Minibinder design against the UPF0102 protein EDF46_0786

The target is EDF46_0786, a UPF0102 protein from Actinomycetes, and the sequence used may represent one domain of it.

Target sequence: MTEDRTHSSPDRGSSPDRGSRLELGAAGEEIAAEYLRECGYRVLARNWRCPEGEIDIVVADDDWVVVVEVKTRSSHAAGHPFESVTPTKLARLRRLTGAWARENPREGSRLRVDAVAVTVAGTAPPTVEHLENVA

Starting binder, 89 residues: MSELVRALERLVDAAFELMRRRRDRLGERYRPIMGIPGMFRLFPILMRLVGEAAEELGLEENEEEIEDAVAERMEERWQEFLEELRRRQ

Structure prediction before any mutation:
């Protein structure tokens, strides 16, 4: 005697908070990767892990290897996505960048840490903001 | 070592006070997003200073500990700065 006239519980809503955050973050990371490719970078790694933590995206061009921290928010979330890229997160990213470079030496390239913010707004195109050299 | 950390913490406090004064000069035109580039510019400057100070004082083995302490102080000041902006809005 279940009624489906009111669609109050979509399929992906069985674990809505955790599932929705994972889907949003994954979508934002993909948007950031595509944005970086459009800027002329090649993606070297995604979700790279070491004992000290994880790097979201590593990209490179002829001159730079760039470690990229991605923050994704819905358009209705409070505050700017970059507010959660805190000084302690930046300190961790510096150590992770060193770890990546030791395992992946690249002659002639300089290292940089960037932050990319992705705001997802329902059916509207997402917005991307990019800050270079943040750590 | 704790003397260096305290000096760097005072520098962090002074840097955020300058950011607060800039915010106050702009008044209601200052938006919270405008403080984000300032914080991101300040961080690498402070980390470079930590590295140079640690090398000069023979504290290289403590460099990460000093970086973490400075980052924690910056994080406290940044959260206070953001909270002040929200109250003004």
């Amino acid at each position: 005697m279940t009624e489906d006239r009111t669609h109050s519980s979509p399929d992906r809503g069985s674990s809505p908070d955790r599932g929705s955050r994972l889907e949003l973050g994954a979508a934002g990371e993909e948007i950031a990767a595509e944005y970086l490719r459009e800027c002329g970078y090649r993606v070297l790694a995604r979700n790279w892990r070491c004992p000290e933590g994880e790097i979201d995206i590593v990209v490179a061009d002829d001159d730079w290897v760039v470690v990229v921290e991605v923050k994704t928010r819905s358009s209705h979330a409070a505050g700017h996505p970059f507010e959660s890229v805190t000084p302690t997160k930046l300190a961790r990213l510096r150590r992770l960048t060193g770890a990546w470079a030791r395992e992946n030496p690249r002659e002639g390239s300089r290292l940089r840490v960037d932050a990319v913010a992705v705001t997802v707004a329902g059916t509207a195109p997402p917005t991307v903001e990019h800050l270079e050299n943040v750590a | 070592m704790s003397e260096l950390v305290r000096a760097l913490e005072r520098l962090v406090d002074a840097a955020f006070e300058l950011m607060r004064r800039r915010r106050d000069r702009l008044g209601e035109r200052y938006r919270p997003i405008m403080g984000i580039p300032g914080m991101f510019r300040l961080f690498p400057i402070l980390m470079r200073l930590v590295g140079e100070a640690a090398e000069e004082l023979g504290l290289e083995e403590n460099e990460e500990e000093i970086e973490d302490a400075v980052a924690e102080r910056m994080e406290e000041r940044w959260q206070e700065f953001l909270e002040e902006l929200r109250r003004r809005q």

The target's site combines helical residues from Phe82 to Arg95, strand residues Glu129 and Leu131, and loop residues including His80, Val85, Thr86 and the terminal Asn133 to Ala135. The binder's second helix supplies mostly hydrophobic contacts, and its third helix adds acidic side chains. All structures and effects here come from comparing predicted complexes, and none is measured. Replacements are always in the binder.

The first variant combines Phe40Met and Phe43Met and is expected to be a weaker binder than the start. Methionine at 40 keeps the target's Phe82, Val85, Leu90 and Val134 but loses Leu131, while methionine at 43 loses Ala91 and Arg94. Flexible chains probably cover this surface less fully than flat rings, though the two effects cannot be separated.

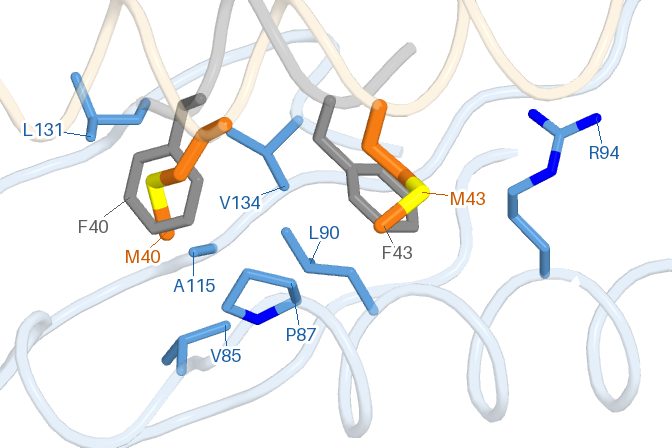
Phe40Met and Phe43Met near the target's Val85, Pro87, Leu90, Arg94, Leu131 and Val134, with old side chains gray, new ones orange and target residues blue. Throughout, dashed lines are the polar contacts of just the one model drawn; only those that persist from model to model count as bonds in the text.

Phe43Ile with Glu75Met is computed to be strongly unfavorable. In the start, the binder's Phe43 lies against the target's Pro87, Leu90, Ala91, Arg94 and Ala135, and its Glu75 hydrogen-bonds to the target's Thr86 and Thr88. The variant yields no reliable complex, so its contacts cannot be read. Losing the ring, the hydrogen bonds or both could be responsible.

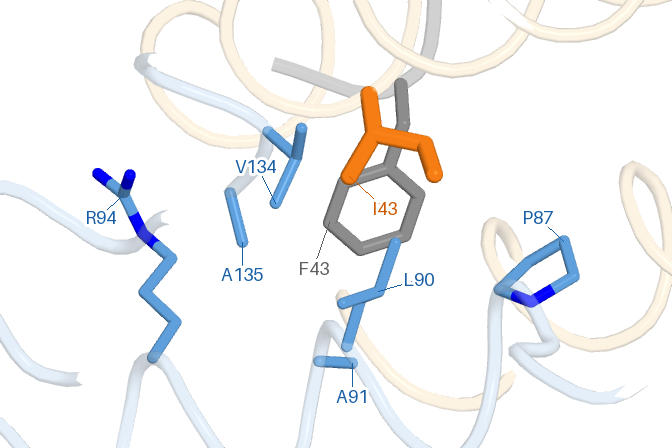
Phe43Ile with the target's Pro87, Leu90, Ala91, Arg94 and Ala135.

Ile33Arg together with Gly38Ala is expected to give a stronger binder, and the pair becomes the best design so far. Isoleucine only rests against the target's His80, whereas arginine hydrogen-bonds to it and forms a salt bridge with Glu129. Position 38 makes no lasting target contact either way, but alanine may steady the helix, so the credit cannot be assigned.

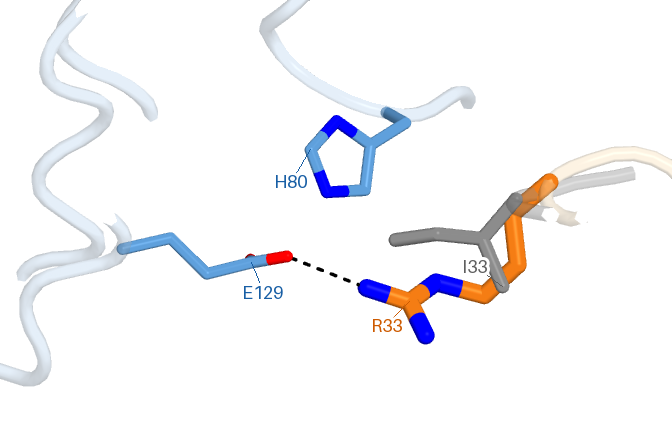
Ile33Arg with the target's His80 and Glu129.

Adding Pro37Lys is computed to be favorable, and it is carried forward. Proline has no stable contact, and lysine only grazes the target's Leu131. Elsewhere, the binder's Trp78 gains contact with the target's Pro87, while the binder's Arg33 loses its hydrogen bond to His80. Removing proline may let the helix settle differently, since the lysine's own contact explains little.

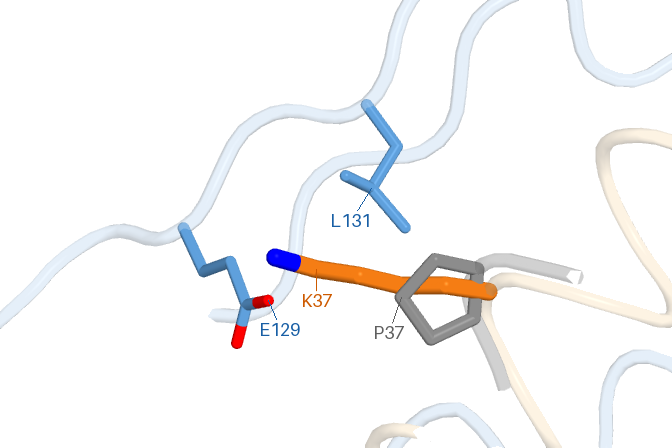
Pro37Lys with the target's Glu129 and Leu131.

Lys37Glu leaves predicted binding about the same, and lysine stays. The faint contact with the target's Leu131 disappears. Since the opposite charge does equally well, the earlier gain probably comes from removing proline rather than adding a positive charge.

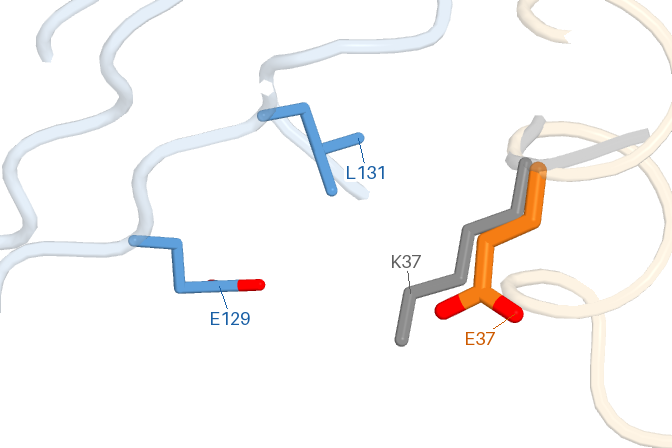
Lys37Glu with the target's Glu129 and Leu131.

Glu64Lys is also computed to be neutral and is not kept. A salt bridge with the target's Arg95 gives way to neighboring positive charges, although the side chains still touch. That bridge appears dispensable, perhaps because the binder's Asp68 also pairs with Arg95.

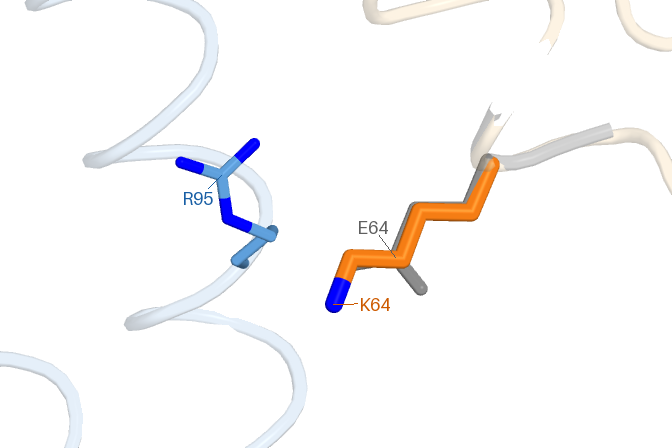
Glu64Lys with the target's Arg95.

The variant with Arg33His and Phe40Tyr is expected to be a weaker binder than the best design so far. Histidine loses the arginine's contacts with the target's His80 and Glu129. Tyrosine keeps the phenylalanine's contacts and adds a hydrogen bond to the backbone of the target's Phe82. The cost could lie in the lost salt bridge or in placing a hydroxyl among hydrophobic residues.

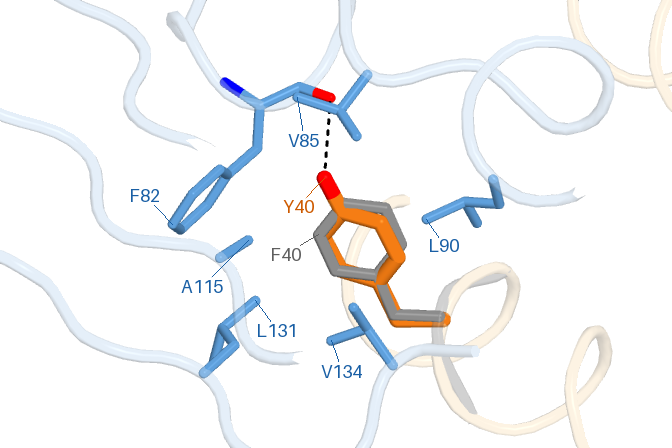
Phe40Tyr with the target's Phe82, Val85, Leu90, Leu131 and Val134.

Phe43Trp alone is computed to be strongly unfavorable. Tryptophan touches the same target residues as phenylalanine, but the binder's neighboring Pro44 loses the target's Val134 and Ala135. The larger ring may be too bulky here, prying the helix away from the end of the target chain.

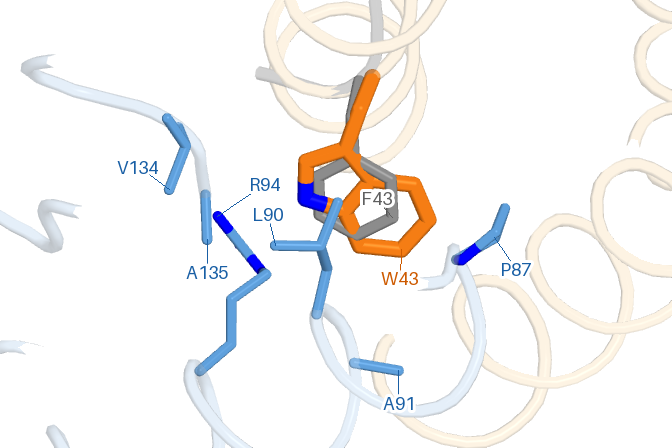
Phe43Trp with the target's Pro87, Leu90, Ala91, Arg94, Val134 and Ala135.

Combining Met39Gln and Ala71Tyr gives what is expected to be a weaker binder. Glutamine keeps the target's Pro87 and hydrogen-bonds to the backbone of Val85, but gives up methionine's contact with Leu90. Where alanine only brushes the surface, tyrosine rests on the target's Thr88 and Ala91 and hydrogen-bonds to Arg95. The new bonds may not repay lost hydrophobic packing or added bulk.

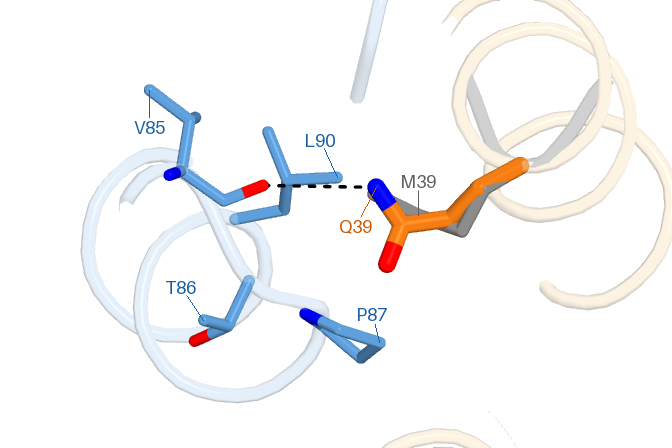
Met39Gln with the target's Val85, Thr86, Pro87 and Leu90.

Ala71Ser makes no appreciable computed difference, so alanine remains. Serine lightly touches the target's Pro87 and Ala91, much as alanine does, suggesting that either small side chain fits.

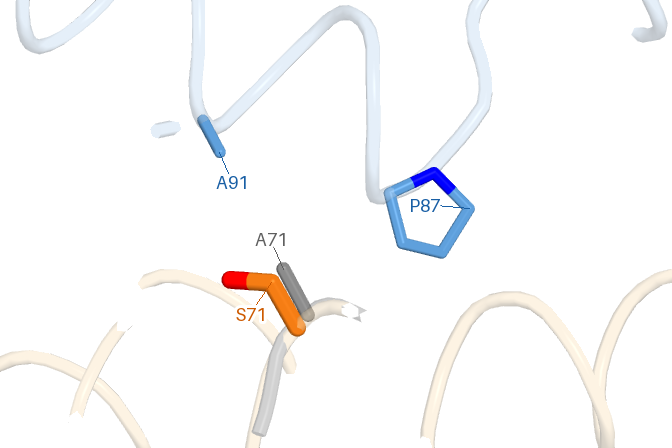
Ala71Ser with the target's Pro87 and Ala91.

Phe40Val paired with Leu57Glu is computed to be unfavorable. Valine retains only the target's Val134, losing Phe82, Val85, Leu90 and Leu131. A side chain too short for this hydrophobic patch is a likely cause. Position 57 has no persistent target contact before or after, but glutamate there could disturb the binder's own fold.

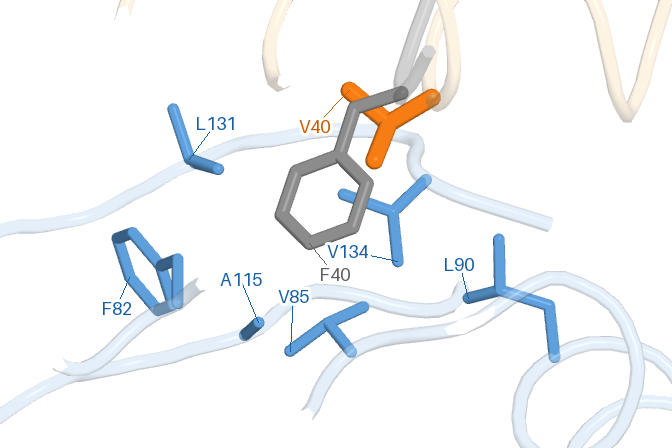
Phe40Val with the target's Phe82, Val85, Leu90, Leu131 and Val134.

With Met39Tyr and Asp68His, the design is expected to be a weaker binder. Tyrosine, like glutamine earlier, exchanges contact with the target's Leu90 for a hydrogen bond to the Val85 backbone. Histidine loses the aspartate's salt bridge with the target's Arg95. Either loss could matter, and neither replacement is tested alone.

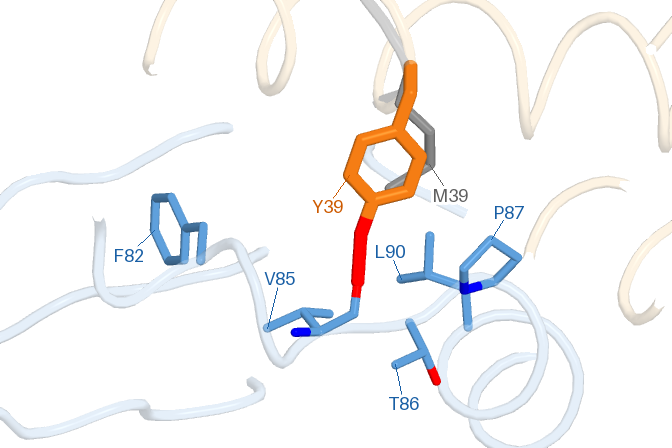
Met39Tyr with the target's Val85, Thr86, Pro87 and Leu90.

Ile36Asn is computed to be unfavorable. Isoleucine sits against the target's His80, Phe82 and Glu83, whereas asparagine keeps only Phe82 and hydrogen-bonds to its backbone. Nonpolar coverage seems to be worth more here than that bond.

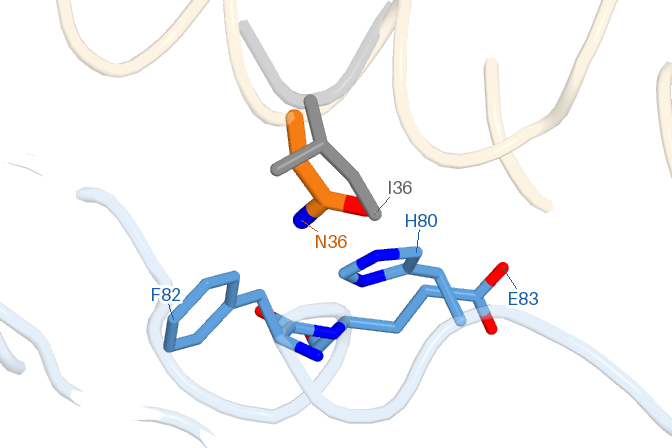
Ile36Asn with the target's His80, Phe82 and Glu83.

Pro44Leu with Leu82Phe is expected to bind about as well as the best design so far, and neither is adopted. Leucine at 44 adds the target's Asn133 to proline's contacts with Val134 and Ala135. The binder's new Phe82 only skims the target's Glu83, which its leucine touches more fully. Both effects may be small, or they may cancel.

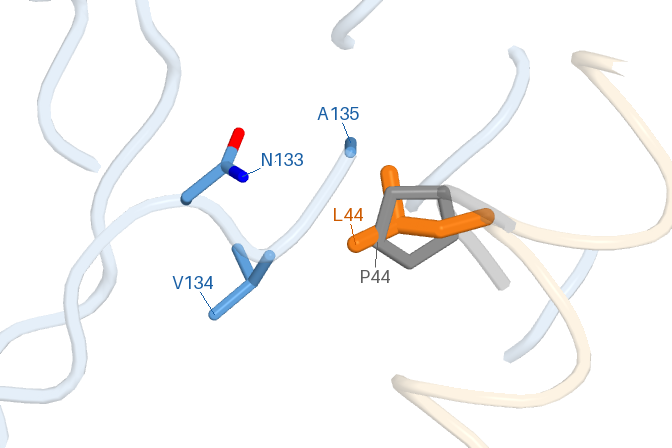
Pro44Leu with the target's Asn133, Val134 and Ala135.

For Arg33Glu the computed outcome is essentially unchanged, and arginine stays. Glutamate loses the salt bridge with the target's Glu129 and scarcely reaches His80. This casts doubt on that bridge as the reason for either the gain with Ile33Arg and Gly38Ala or the loss with Arg33His and Phe40Tyr.

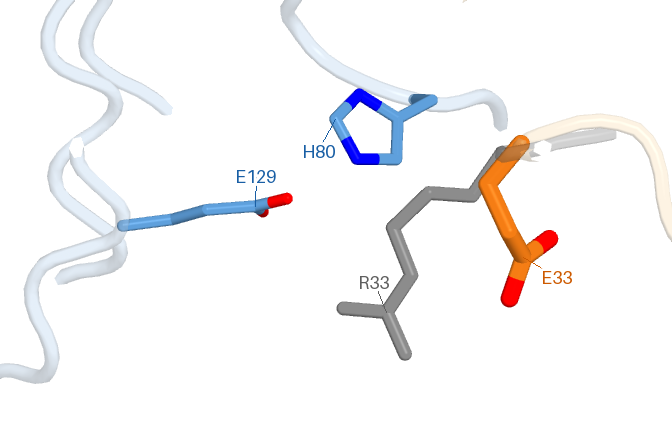
Arg33Glu with the target's His80 and Glu129.

Pro44Arg is expected to make a stronger binder and becomes the best design so far. Arginine keeps proline's contacts with the target's Val134 and Ala135, extends to Asn133 and hydrogen-bonds to its backbone. The binder's Trp78 also gains a hydrogen bond to the backbone of the target's Glu83, while its Phe40 loses the target's Phe82. Leucine reaches the same residues without a gain, which points to arginine's polar end, although the leucine variant also carries Leu82Phe.

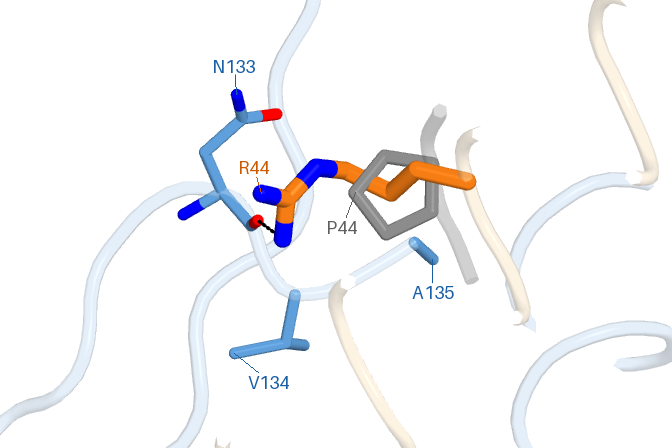
Pro44Arg with the target's Asn133, Val134 and Ala135.

Glu75Asp is computed to be neutral and is not carried forward. The shorter acid loses the target's Thr86 and touches Pro87, but still hydrogen-bonds to the side chain and backbone of Thr88. Those retained bonds may be the more important ones.

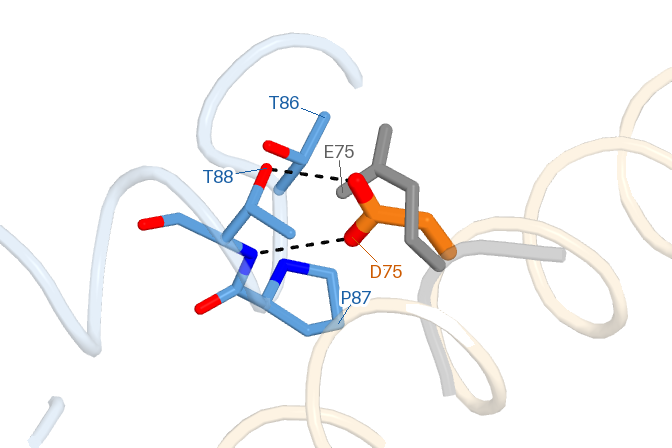
Glu75Asp with the target's Thr86, Pro87 and Thr88.

Ile36Val leaves expected binding level, so isoleucine is retained. Unlike asparagine, valine preserves the contacts with the target's His80, Phe82 and Glu83, consistent with a preference for a branched hydrophobic side chain.

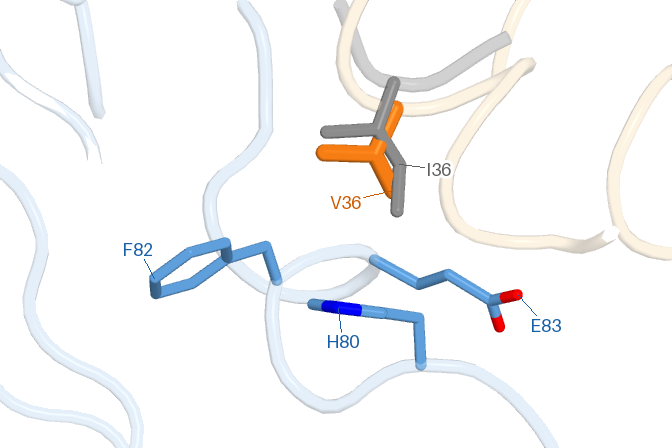
Ile36Val with the target's His80, Phe82 and Glu83.

The best design overall carries Ile33Arg, Pro37Lys, Gly38Ala and Pro44Arg. It is expected to be a much stronger binder than the start, and its interface is predicted with confidence.

Final sequence: MSELVRALERLVDAAFELMRRRRDRLGERYRPRMGIKAMFRLFRILMRLVGEAAEELGLEENEEEIEDAVAERMEERWQEFLEELRRRQ

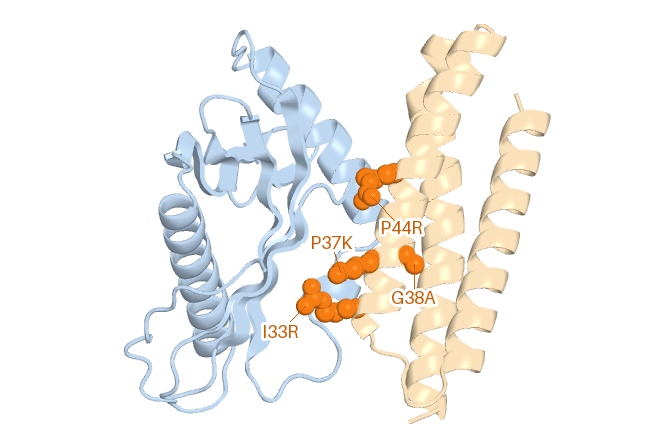
The final complex, with the target pale blue, the binder pale orange and side chains that differ from the start as orange spheres.

The predictions favor a hydrophobic center on the binder's second helix. Phenylalanine at 43 covers the target's Pro87, Leu90, Ala91 and Arg94, and phenylalanine at 40 covers Val85, Leu90, Leu131 and Val134. Tryptophan at 43 is the clearest thing to avoid, and every other replacement of either ring also fares worse, though always alongside another change. Binder position 36 suits isoleucine or valine rather than asparagine, and methionine remains the best-supported choice at 39. Exchanging this packing for a backbone hydrogen bond brings no predicted benefit in the variants tried.

Around that center, the predictions favor arginine at binder position 44, reaching the target's Asn133 backbone, and lysine or glutamate rather than proline at 37. Alanine at 38 is worth retaining, though its contribution is not isolated. On the third helix, the supported choices are a small residue at 71, an acid at 75 for the target's Thr88, and the acids at 67 and 68 that pair with the target's Arg94 and Arg95, although the need for these acids is not tested separately. Charge at binder positions 33, 37 and 64 can be reversed with little computed effect.